# Fitting a helical minibinder to a bacterial Rieske domain

The surface covered on this bacterial Rieske domain-containing protein is mostly loop, offering a tryptophan, a pair of glycines and several basic side chains. An 84-residue minibinder lays two helices across it.

Target sequence: MSDWILIDCDLDDLQLNGKVLKFKNKTIALFKDDKNLMAFGNRCPHRGGSIGNGTLKNGIISCPWHNWKFDSKTGKAIENEIHCLKTYPIEKRNDGVYIKLK

Starting binder: QPPPPLSPEEQRKRDRRMRIVRRSWAAEDRAPASGNPRALALLDRLIDKREELERQIARRQLGNDTAADELAALTERLERILNQ

Computed backbone of the complex, before any changes:
């Protein structure tokens, strides 16, 4: 698991709003629902808005710029399935939460 | 209750911030190919400032132009390095 990175942040504030994480020169949008953590590329494919500053409600992520909506399971845009958020694997371990950026 | 619509002045400030953010992405897309350590160090600062500005946009905190001005300046510096 050499490509896994420990997430070093407080995850308790991931209720309605996402969080933006920075890993070197990459930003990641992190969201949480009742059971799962989810990670996406932070750049909205529409016009570059920050996905992690958006919201997650009922399995739908909303970008804060123009309210584009994405399926949280697949990352696909609801109204235009050609556009998709990049997704990243995330894993809860005994010593914390890890993300795979590659 | 949805938040009230932005005033015309607030909409102009939001639009300016969005343009600055988009310009910063265009510059960032070019930076990895350069291999220039100064460009990469500048990119690190640019990303931090862009996220600050993105938070302002999301939260309608449009009254202080400092972060927008700083991101624009960082983007211009990065562009100059990349255009050399």
């Amino acid at each position: 698991m050499s490509d896994w990175i420990l997430i070093d942040c407080d995850l308790d504030d991931l209720q309605l709003n996402g969080k933006v994480l920075k890993f070197k020169n990459k930003t990641i949008a992190l969201f949480k629902d009742d059971k799962n953590l989810m990670a996406f590329g932070n750049r909205c494919p529409h016009r570059g808005g920050s996905i992690g500053n958006g919201t997650l409600k009922n399995g739908i992520i909303s970008c804060p710029w123009h309210n584009w909506k994405f399926d949280s399971k697949t990352g696909k845009a609801i109204e235009n399935e050609i556009h998709c958020l990049k997704t990243y694997p995330i894993e809860k371990r005994n010593d914390g939460v890890y993300i795979k950026l590659k | 209750q949805p938040p009230p619509p932005l005033s015309p002045e607030e909409q102009r400030k939001r639009d300016r911030r969005m343009r600055i953010v988009r310009r910063s992405w265009a510059a960032e897309d070019r930076a990895p190919a350069s291999g220039n350590p100064r460009a990469l160090a500048l990119l690190d600062r640019l990303i931090d400032k862009r996220e600050e500005l993105e938070r302002q946009i999301a939260r309608r905190q449009l009254g202080n132009d400092t972060a927008a001005d700083e991101l624009a300046a960082l983007t211009e510096r990065l562009e100059r390095i990349l255009n050399q």

The binder's first helix runs past target Trp65, Arg47, Gly48 and Arg43. Its second reaches from target Lys22 and Asn25 over Ser50 and back to Trp65. Each mutant is made from the best design so far, the incumbent, and compared with it. All structures and binding changes here are computed, and none has been checked by experiment.

## Mutant 1: R14M, A58Y

Binder Arg14 hydrogen-bonds to the backbone of target Pro64 and Trp65, while binder Ala58 rests against target Asn53 and Pro64. For this mutant, predicted binding deteriorates sharply. No reliable pose emerges. Lost hydrogen bonds or crowding by the tyrosine could each be responsible.

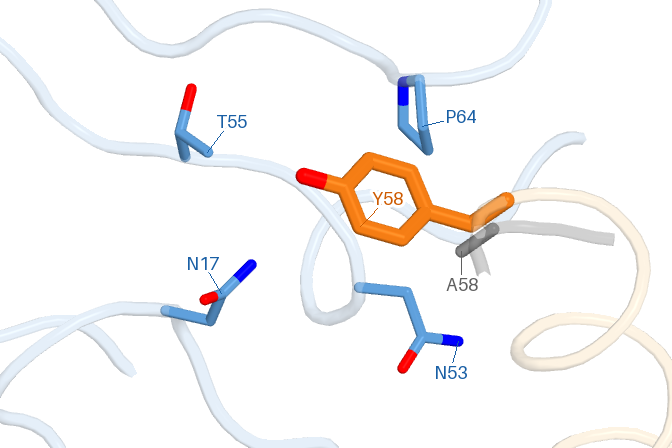
A58Y beside target Asn53 and Pro64, with the old side chain gray, the new one orange and target residues blue. These views use one predicted model apiece and draw its polar contacts as dashes; the text follows the consensus of the predictions, so the two can differ.

## Mutant 2: V21L, R22M

On the first helix, Val21 and Arg22 both lean on target Trp65, and Arg22 also meets target Arg47 despite their like charges. The mutant's modelled binding falls far short of the incumbent's. It cannot be placed convincingly, so any relief of repulsion is presumably outweighed by altered packing.

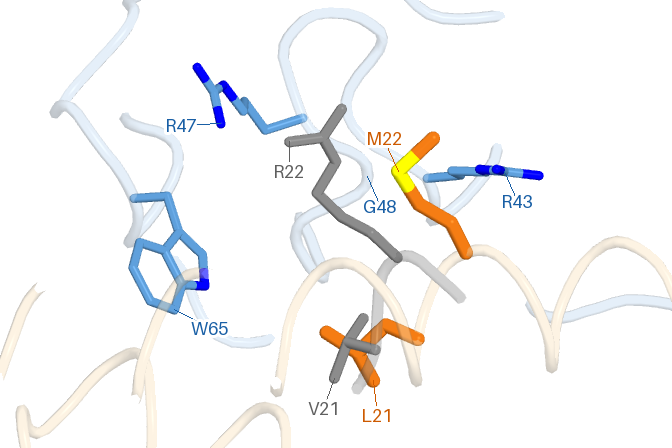
V21L and R22M near target Arg47 and Trp65.

## Mutant 3: E28Q

Glu28, on the first helix, only grazes target Asn25. My guess from the prediction is that E28Q weakens binding greatly. The pose becomes uncertain, which so marginal a contact does not explain.

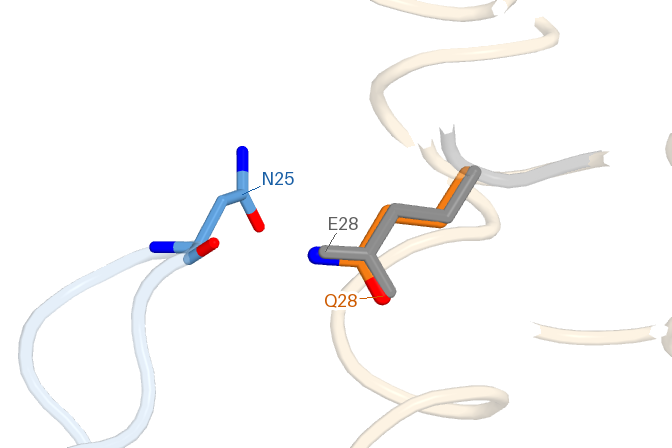
E28Q laid onto the earlier design's pose, beside target Asn25.

## Mutant 4: V21I

This adds one methyl group to binder Val21, which touches target Trp65. For V21I, computed binding deteriorates severely. There is no trustworthy complex to inspect, but the fit here may be sensitive to extra bulk in this background.

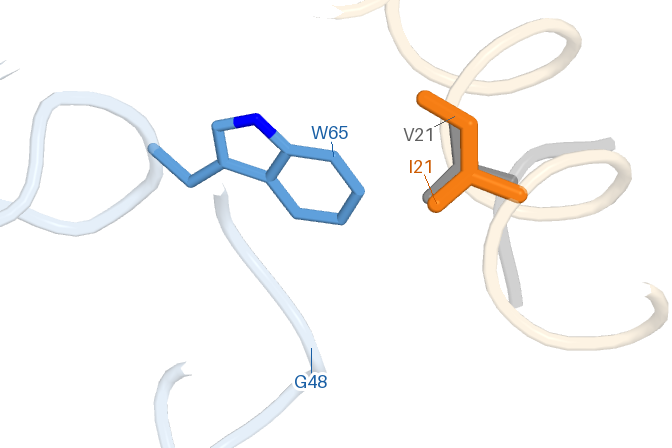
V21I with target Gly48 and Trp65.

## Mutant 5: W25S

Binder Trp25 lies against target Arg43 and Gly48 and hydrogen-bonds to the glycine's backbone. W25S is predicted to underperform the incumbent by a wide margin. The binder finds no clear seat, probably because serine cannot cover the surface a broad ring does.

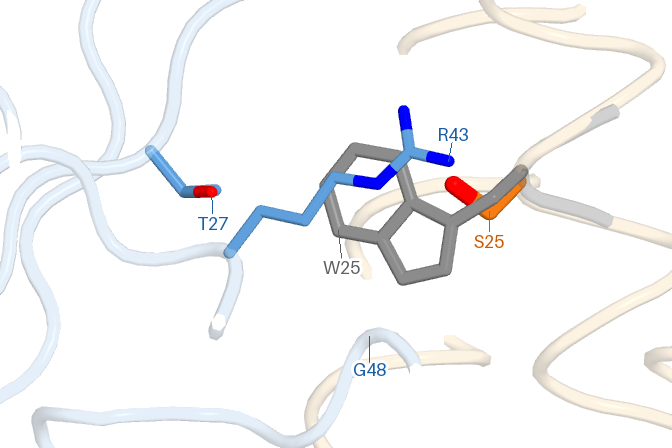
W25S superimposed on the earlier pose, with target Arg43 and Gly48.

## Mutant 6: W25Y, E51Q

Tyrosine replaces the binder's tryptophan over target Arg43 and Gly48. Glutamine replaces second-helix Glu51, which touches target Val20 and hydrogen-bonds to Ser50 and Asn53. I expect the pair to weaken binding greatly. With no dependable pose, their effects cannot be separated here.

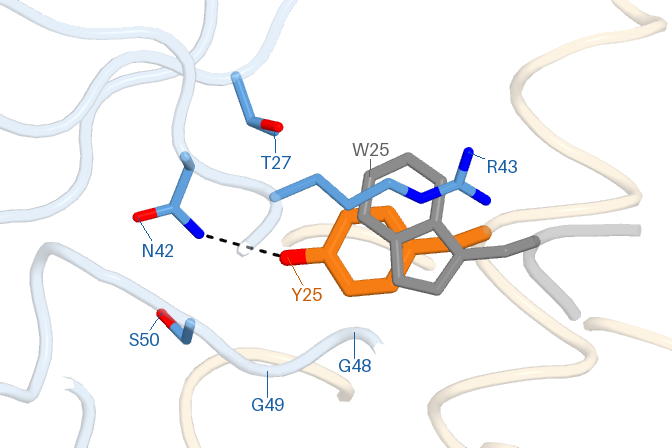
W25Y among target Thr27, Arg43 and Gly48.

## Mutant 7: S24Q, E54H

Binder Ser24 makes no lasting contact. Glu54, on the second helix, covers target Gly49, Ser50 and Trp65, hydrogen-bonding to the serine's backbone and to the tryptophan. For this mutant, predicted binding improves greatly, and it becomes the incumbent.

Gln24 stays clear of the target, while His54 keeps the packing without those hydrogen bonds. Binder Glu51 leaves its former partners for target Thr27. A flat imidazole may suit this patch better than a carboxylate, which is costly to strip of water, though neither mutation is tested alone.

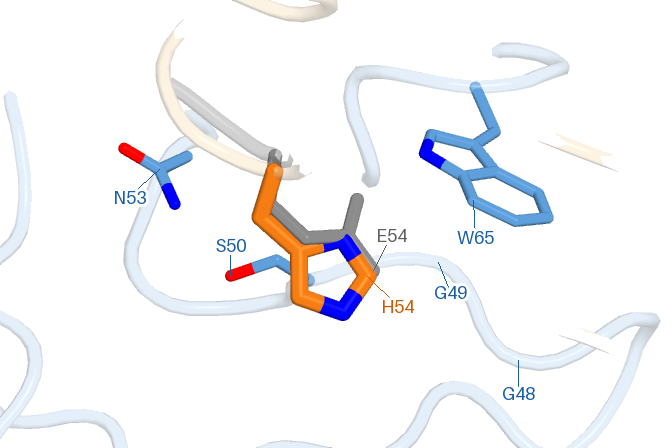
E54H against target Gly49, Ser50 and Trp65.

## Mutant 8: M18Q, R22E, E51G

Binder Met18 and Arg22 contact target Trp65, Arg22 also meets target Arg47, and binder Glu51 now rests on target Thr27. In the calculation, this mutant badly underperforms the incumbent. No definite pose survives. Glutamate might attract Arg47, but lost packing or a helix-loosening glycine could easily cost more.

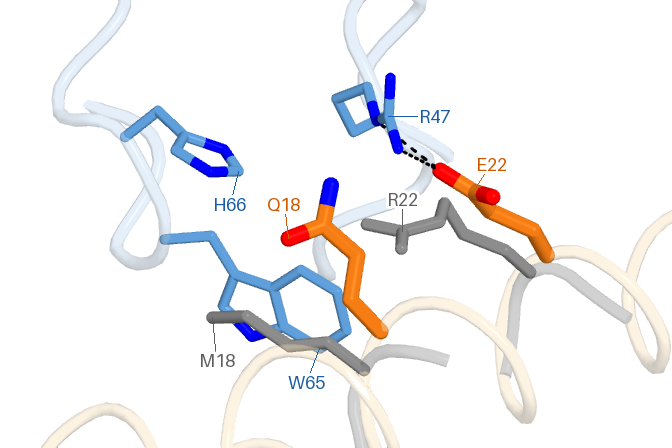
M18Q and R22E near target Arg47, Trp65 and His66.

## Mutant 9: M18E, I47V, E51Q

The binder's Met18 touches target Trp65, its Ile47 target Lys22 and Asn25, and its Glu51 target Thr27. My reading of the prediction is that these mutations weaken binding.

All three positions keep their partners, and Gln51 adds a hydrogen bond to target Ser50. Binder Arg14 gains packing against Trp65, while binder Ala58 loses target Asn53. A charge beside the indole, or the smaller valine, may be the liability.

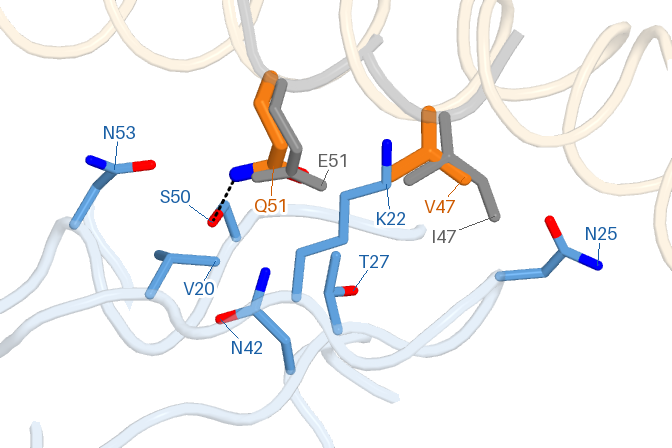
E51Q and I47V with target Lys22, Asn25, Thr27 and Ser50.

## Mutant 10: R50S, R55N

On the second helix, Arg50 just brushes target Thr27, and Arg55 target Asn53. For this pair, modelled binding deteriorates steeply. The binder adopts a different pose, its Ser50 skimming target Trp65 and its Asn55 holding nothing steadily. Perhaps the arginines help set the orientation through charge or helix stability.

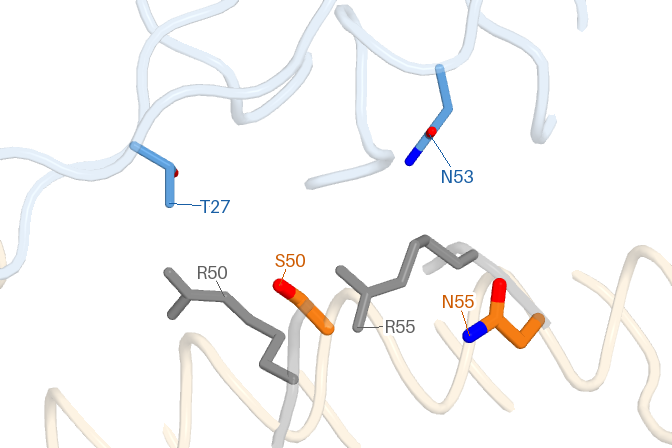
R50S and R55N with target Thr27 and Asn53.

## Mutant 11: S7T

Binder Ser7 sits in the loop before the first helix, without a stable target contact. S7T is predicted to outperform the incumbent and is carried forward. Thr7 has no steady partner either, so the contacts leave this gain unexplained.

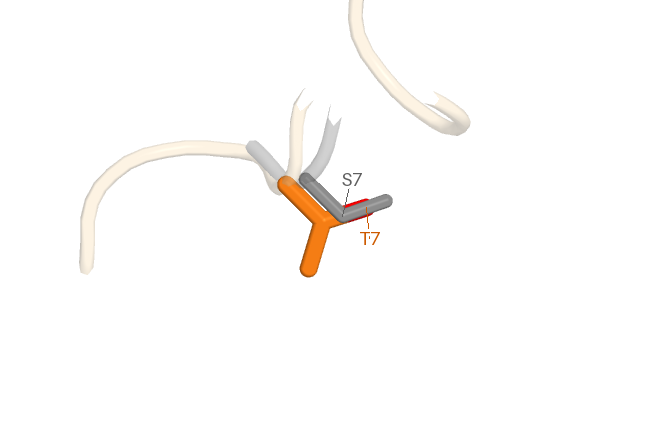
S7T, with no target residue near enough to draw.

## Mutant 12: R17M

Arg17, on the first helix, has no persistent partner on the target. I expect R17M to weaken binding. Methionine finds no partner either, but binder Arg22 loses its packing against target Trp65, suggesting an indirect effect.

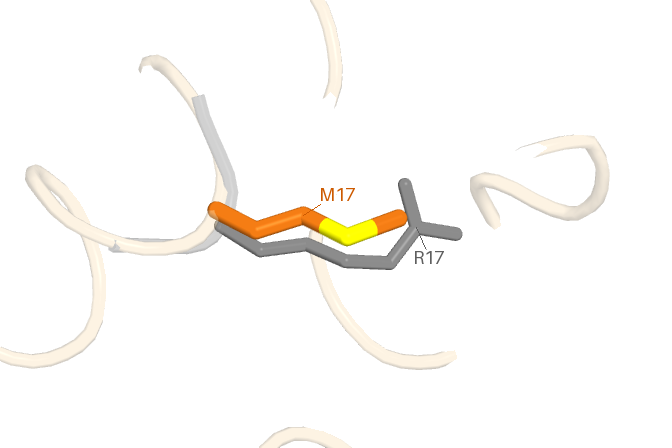
R17M, with no target residue within drawing range.

## Mutant 13: V21I

Binder Val21, still against target Trp65, becomes isoleucine in a design now carrying S7T, S24Q and E54H. For this mutant, predicted binding deteriorates sharply.

The pose shifts, taking Ile21 onto target Arg47. Binder Trp25 and Glu28 gain polar contacts with target Arg43, but target Trp65 loses the packing of binder Met18 and its backbone hydrogen bond from binder Arg14. The new contacts apparently cannot repay a looser grip on the tryptophan.

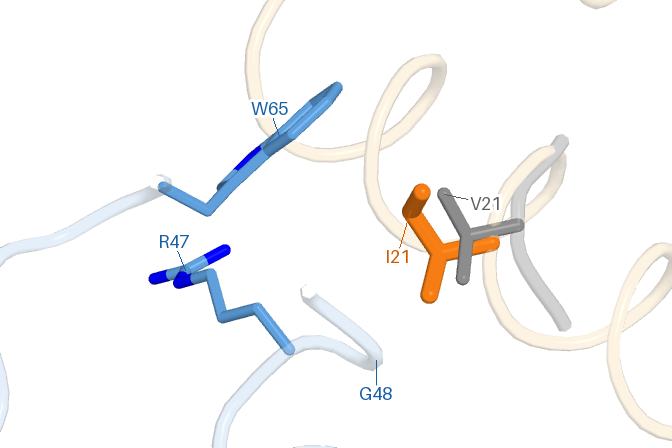
V21I with the old binder laid onto the new pose, near target Arg47, Gly48 and Trp65.

## Mutant 14: R17M, V21I

This combines mutations at binder Arg17, which lacks a steady contact, and Val21, which touches target Trp65. Its computed binding roughly parallels that of the incumbent, which stays.

Ile21 remains on Trp65, and binder Asp44 regains a backbone hydrogen bond with target Lys22. Two individually harmful mutations are neutral together, so the cost of isoleucine seems to depend on how the whole binder settles.

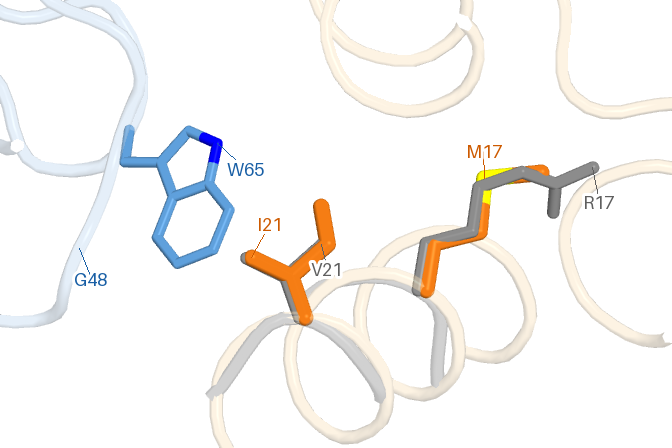
V21I and R17M with target Gly48 and Trp65.

## Mutant 15: W25Y, L43Y, I47N

Binder Trp25 covers target Arg43 and Gly48. On the second helix, Leu43 and Ile47 meet target Asn25, with Ile47 also against target Lys22. My guess from the model is that this set weakens binding.

Both tyrosines keep the packing, although Tyr25 lacks the hydrogen bond to Gly48. Asn47 hardly reaches target Lys22 and Lys24, making the lost isoleucine a plausible but unproven culprit.

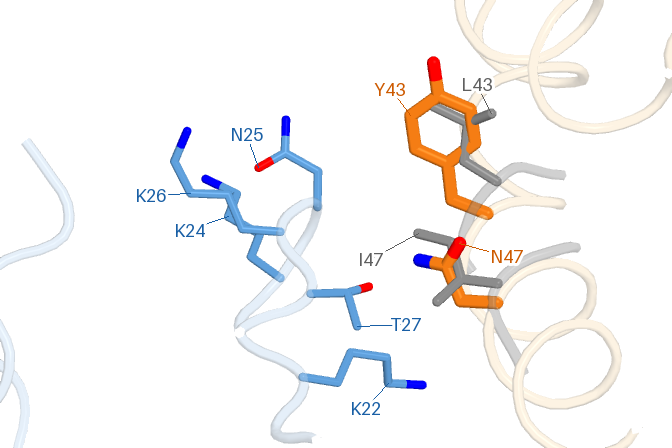
I47N and L43Y near target Lys22, Lys24 and Asn25.

## Mutant 16: R22N, E28D, E51H

The binder's Arg22 lies against target Arg47 and Trp65, its Glu28 skims target Asn25, and its Glu51 touches target Thr27. Predicted binding falls far below the incumbent's. No credible pose results. Asparagine and aspartate are shorter and poorer helix formers, which may contribute.

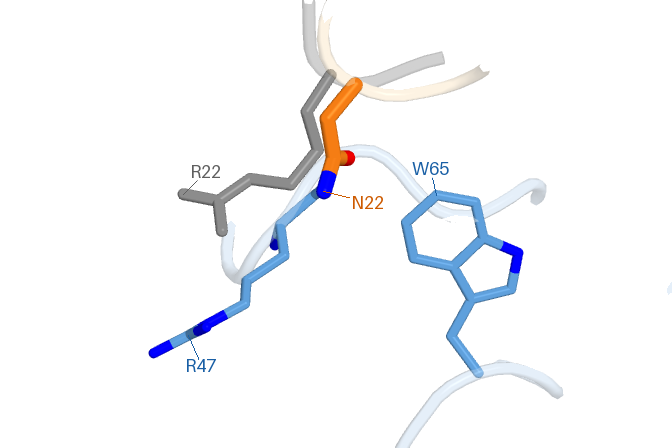
R22N placed on the earlier design's pose, beside target Arg47 and Trp65.

## Mutant 17: V21I, E28Q, P32E

Along the first helix, Val21 touches target Trp65, Glu28 grazes target Asn25, and Pro32 has no regular contact. For this mutant, predicted binding improves, and all three mutations are kept.

Ile21 stays on Trp65, Gln28 hydrogen-bonds to the backbone of Asn25, and Glu32 lightly touches that asparagine. Both V21I and E28Q fare badly alone in earlier backgrounds. Removing proline may let the helix accommodate them, but P32E is never tested alone.

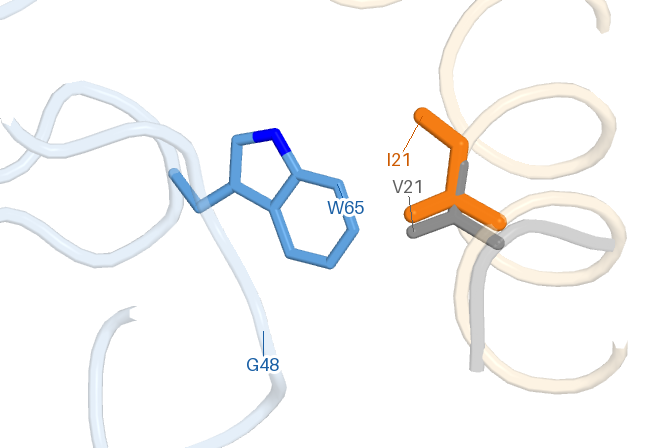
V21I beside target Gly48 and Trp65.

## Mutant 18: W25Y

Binder Trp25 now rests on target Arg43 and hydrogen-bonds to the backbone of target Gly48. W25Y's modelled binding about matches the incumbent's, and the tryptophan is retained. Tyr25 lies against both residues without the hydrogen bond, suggesting that aromatic coverage matters more here.

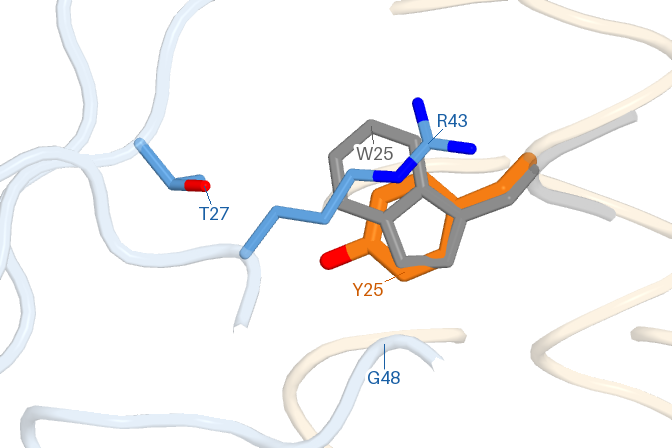
W25Y with target Thr27, Arg43 and Gly48.

## What this target wants

The best design is mutant 17, which carries S7T, V21I, S24Q, E28Q, P32E and E54H. It has a confidently modelled interface and is predicted to bind far better than the start.

Final binder: QPPPPLTPEEQRKRDRRMRIIRRQWAAQDRAEASGNPRALALLDRLIDKREELHRQIARRQLGNDTAADELAALTERLERILNQ

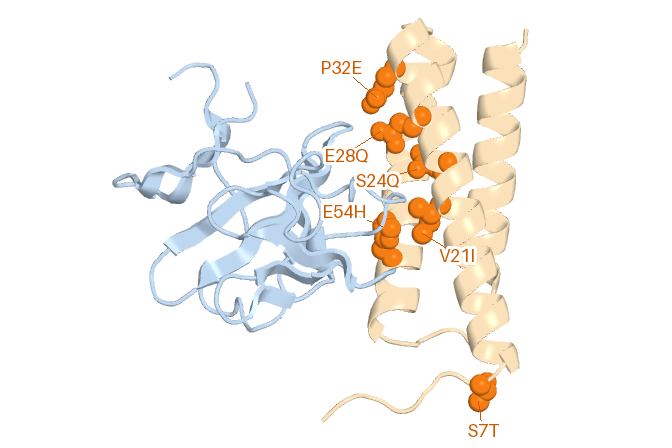
The final complex, with the target pale blue, the binder pale orange and side chains that differ from the start as orange spheres.

The predictions favor enclosing target Trp65 with hydrophobic side chains at binder positions 18, 21 and 57, while binder Arg14 holds the backbone of that loop. Binder His54, introduced alongside Gln24 in the largest gain, extends the cover over target Gly49 and Ser50. Binder position 25 appears to need an aromatic ring against target Arg43, with tryptophan and tyrosine comparable in the final background.

The favored design also answers the target's positive charges, pairing binder Asp29 with Arg43 and binder Asp44 and Asp48 with Lys22, though these salt bridges are never mutated. Around target Asn25, it keeps the binder's aliphatic Leu43 and Ile47 and adds a hydrogen bond from Gln28.

The predictions argue against serine at binder position 25, and against the combinations that make positions 18 or 47 polar or replace Arg14, Arg22, Glu51, or Arg50 and Arg55. Ile21 and Gln28 are favored only in combination with Glu32, so even conservative mutations are best judged in the sequence that will carry them.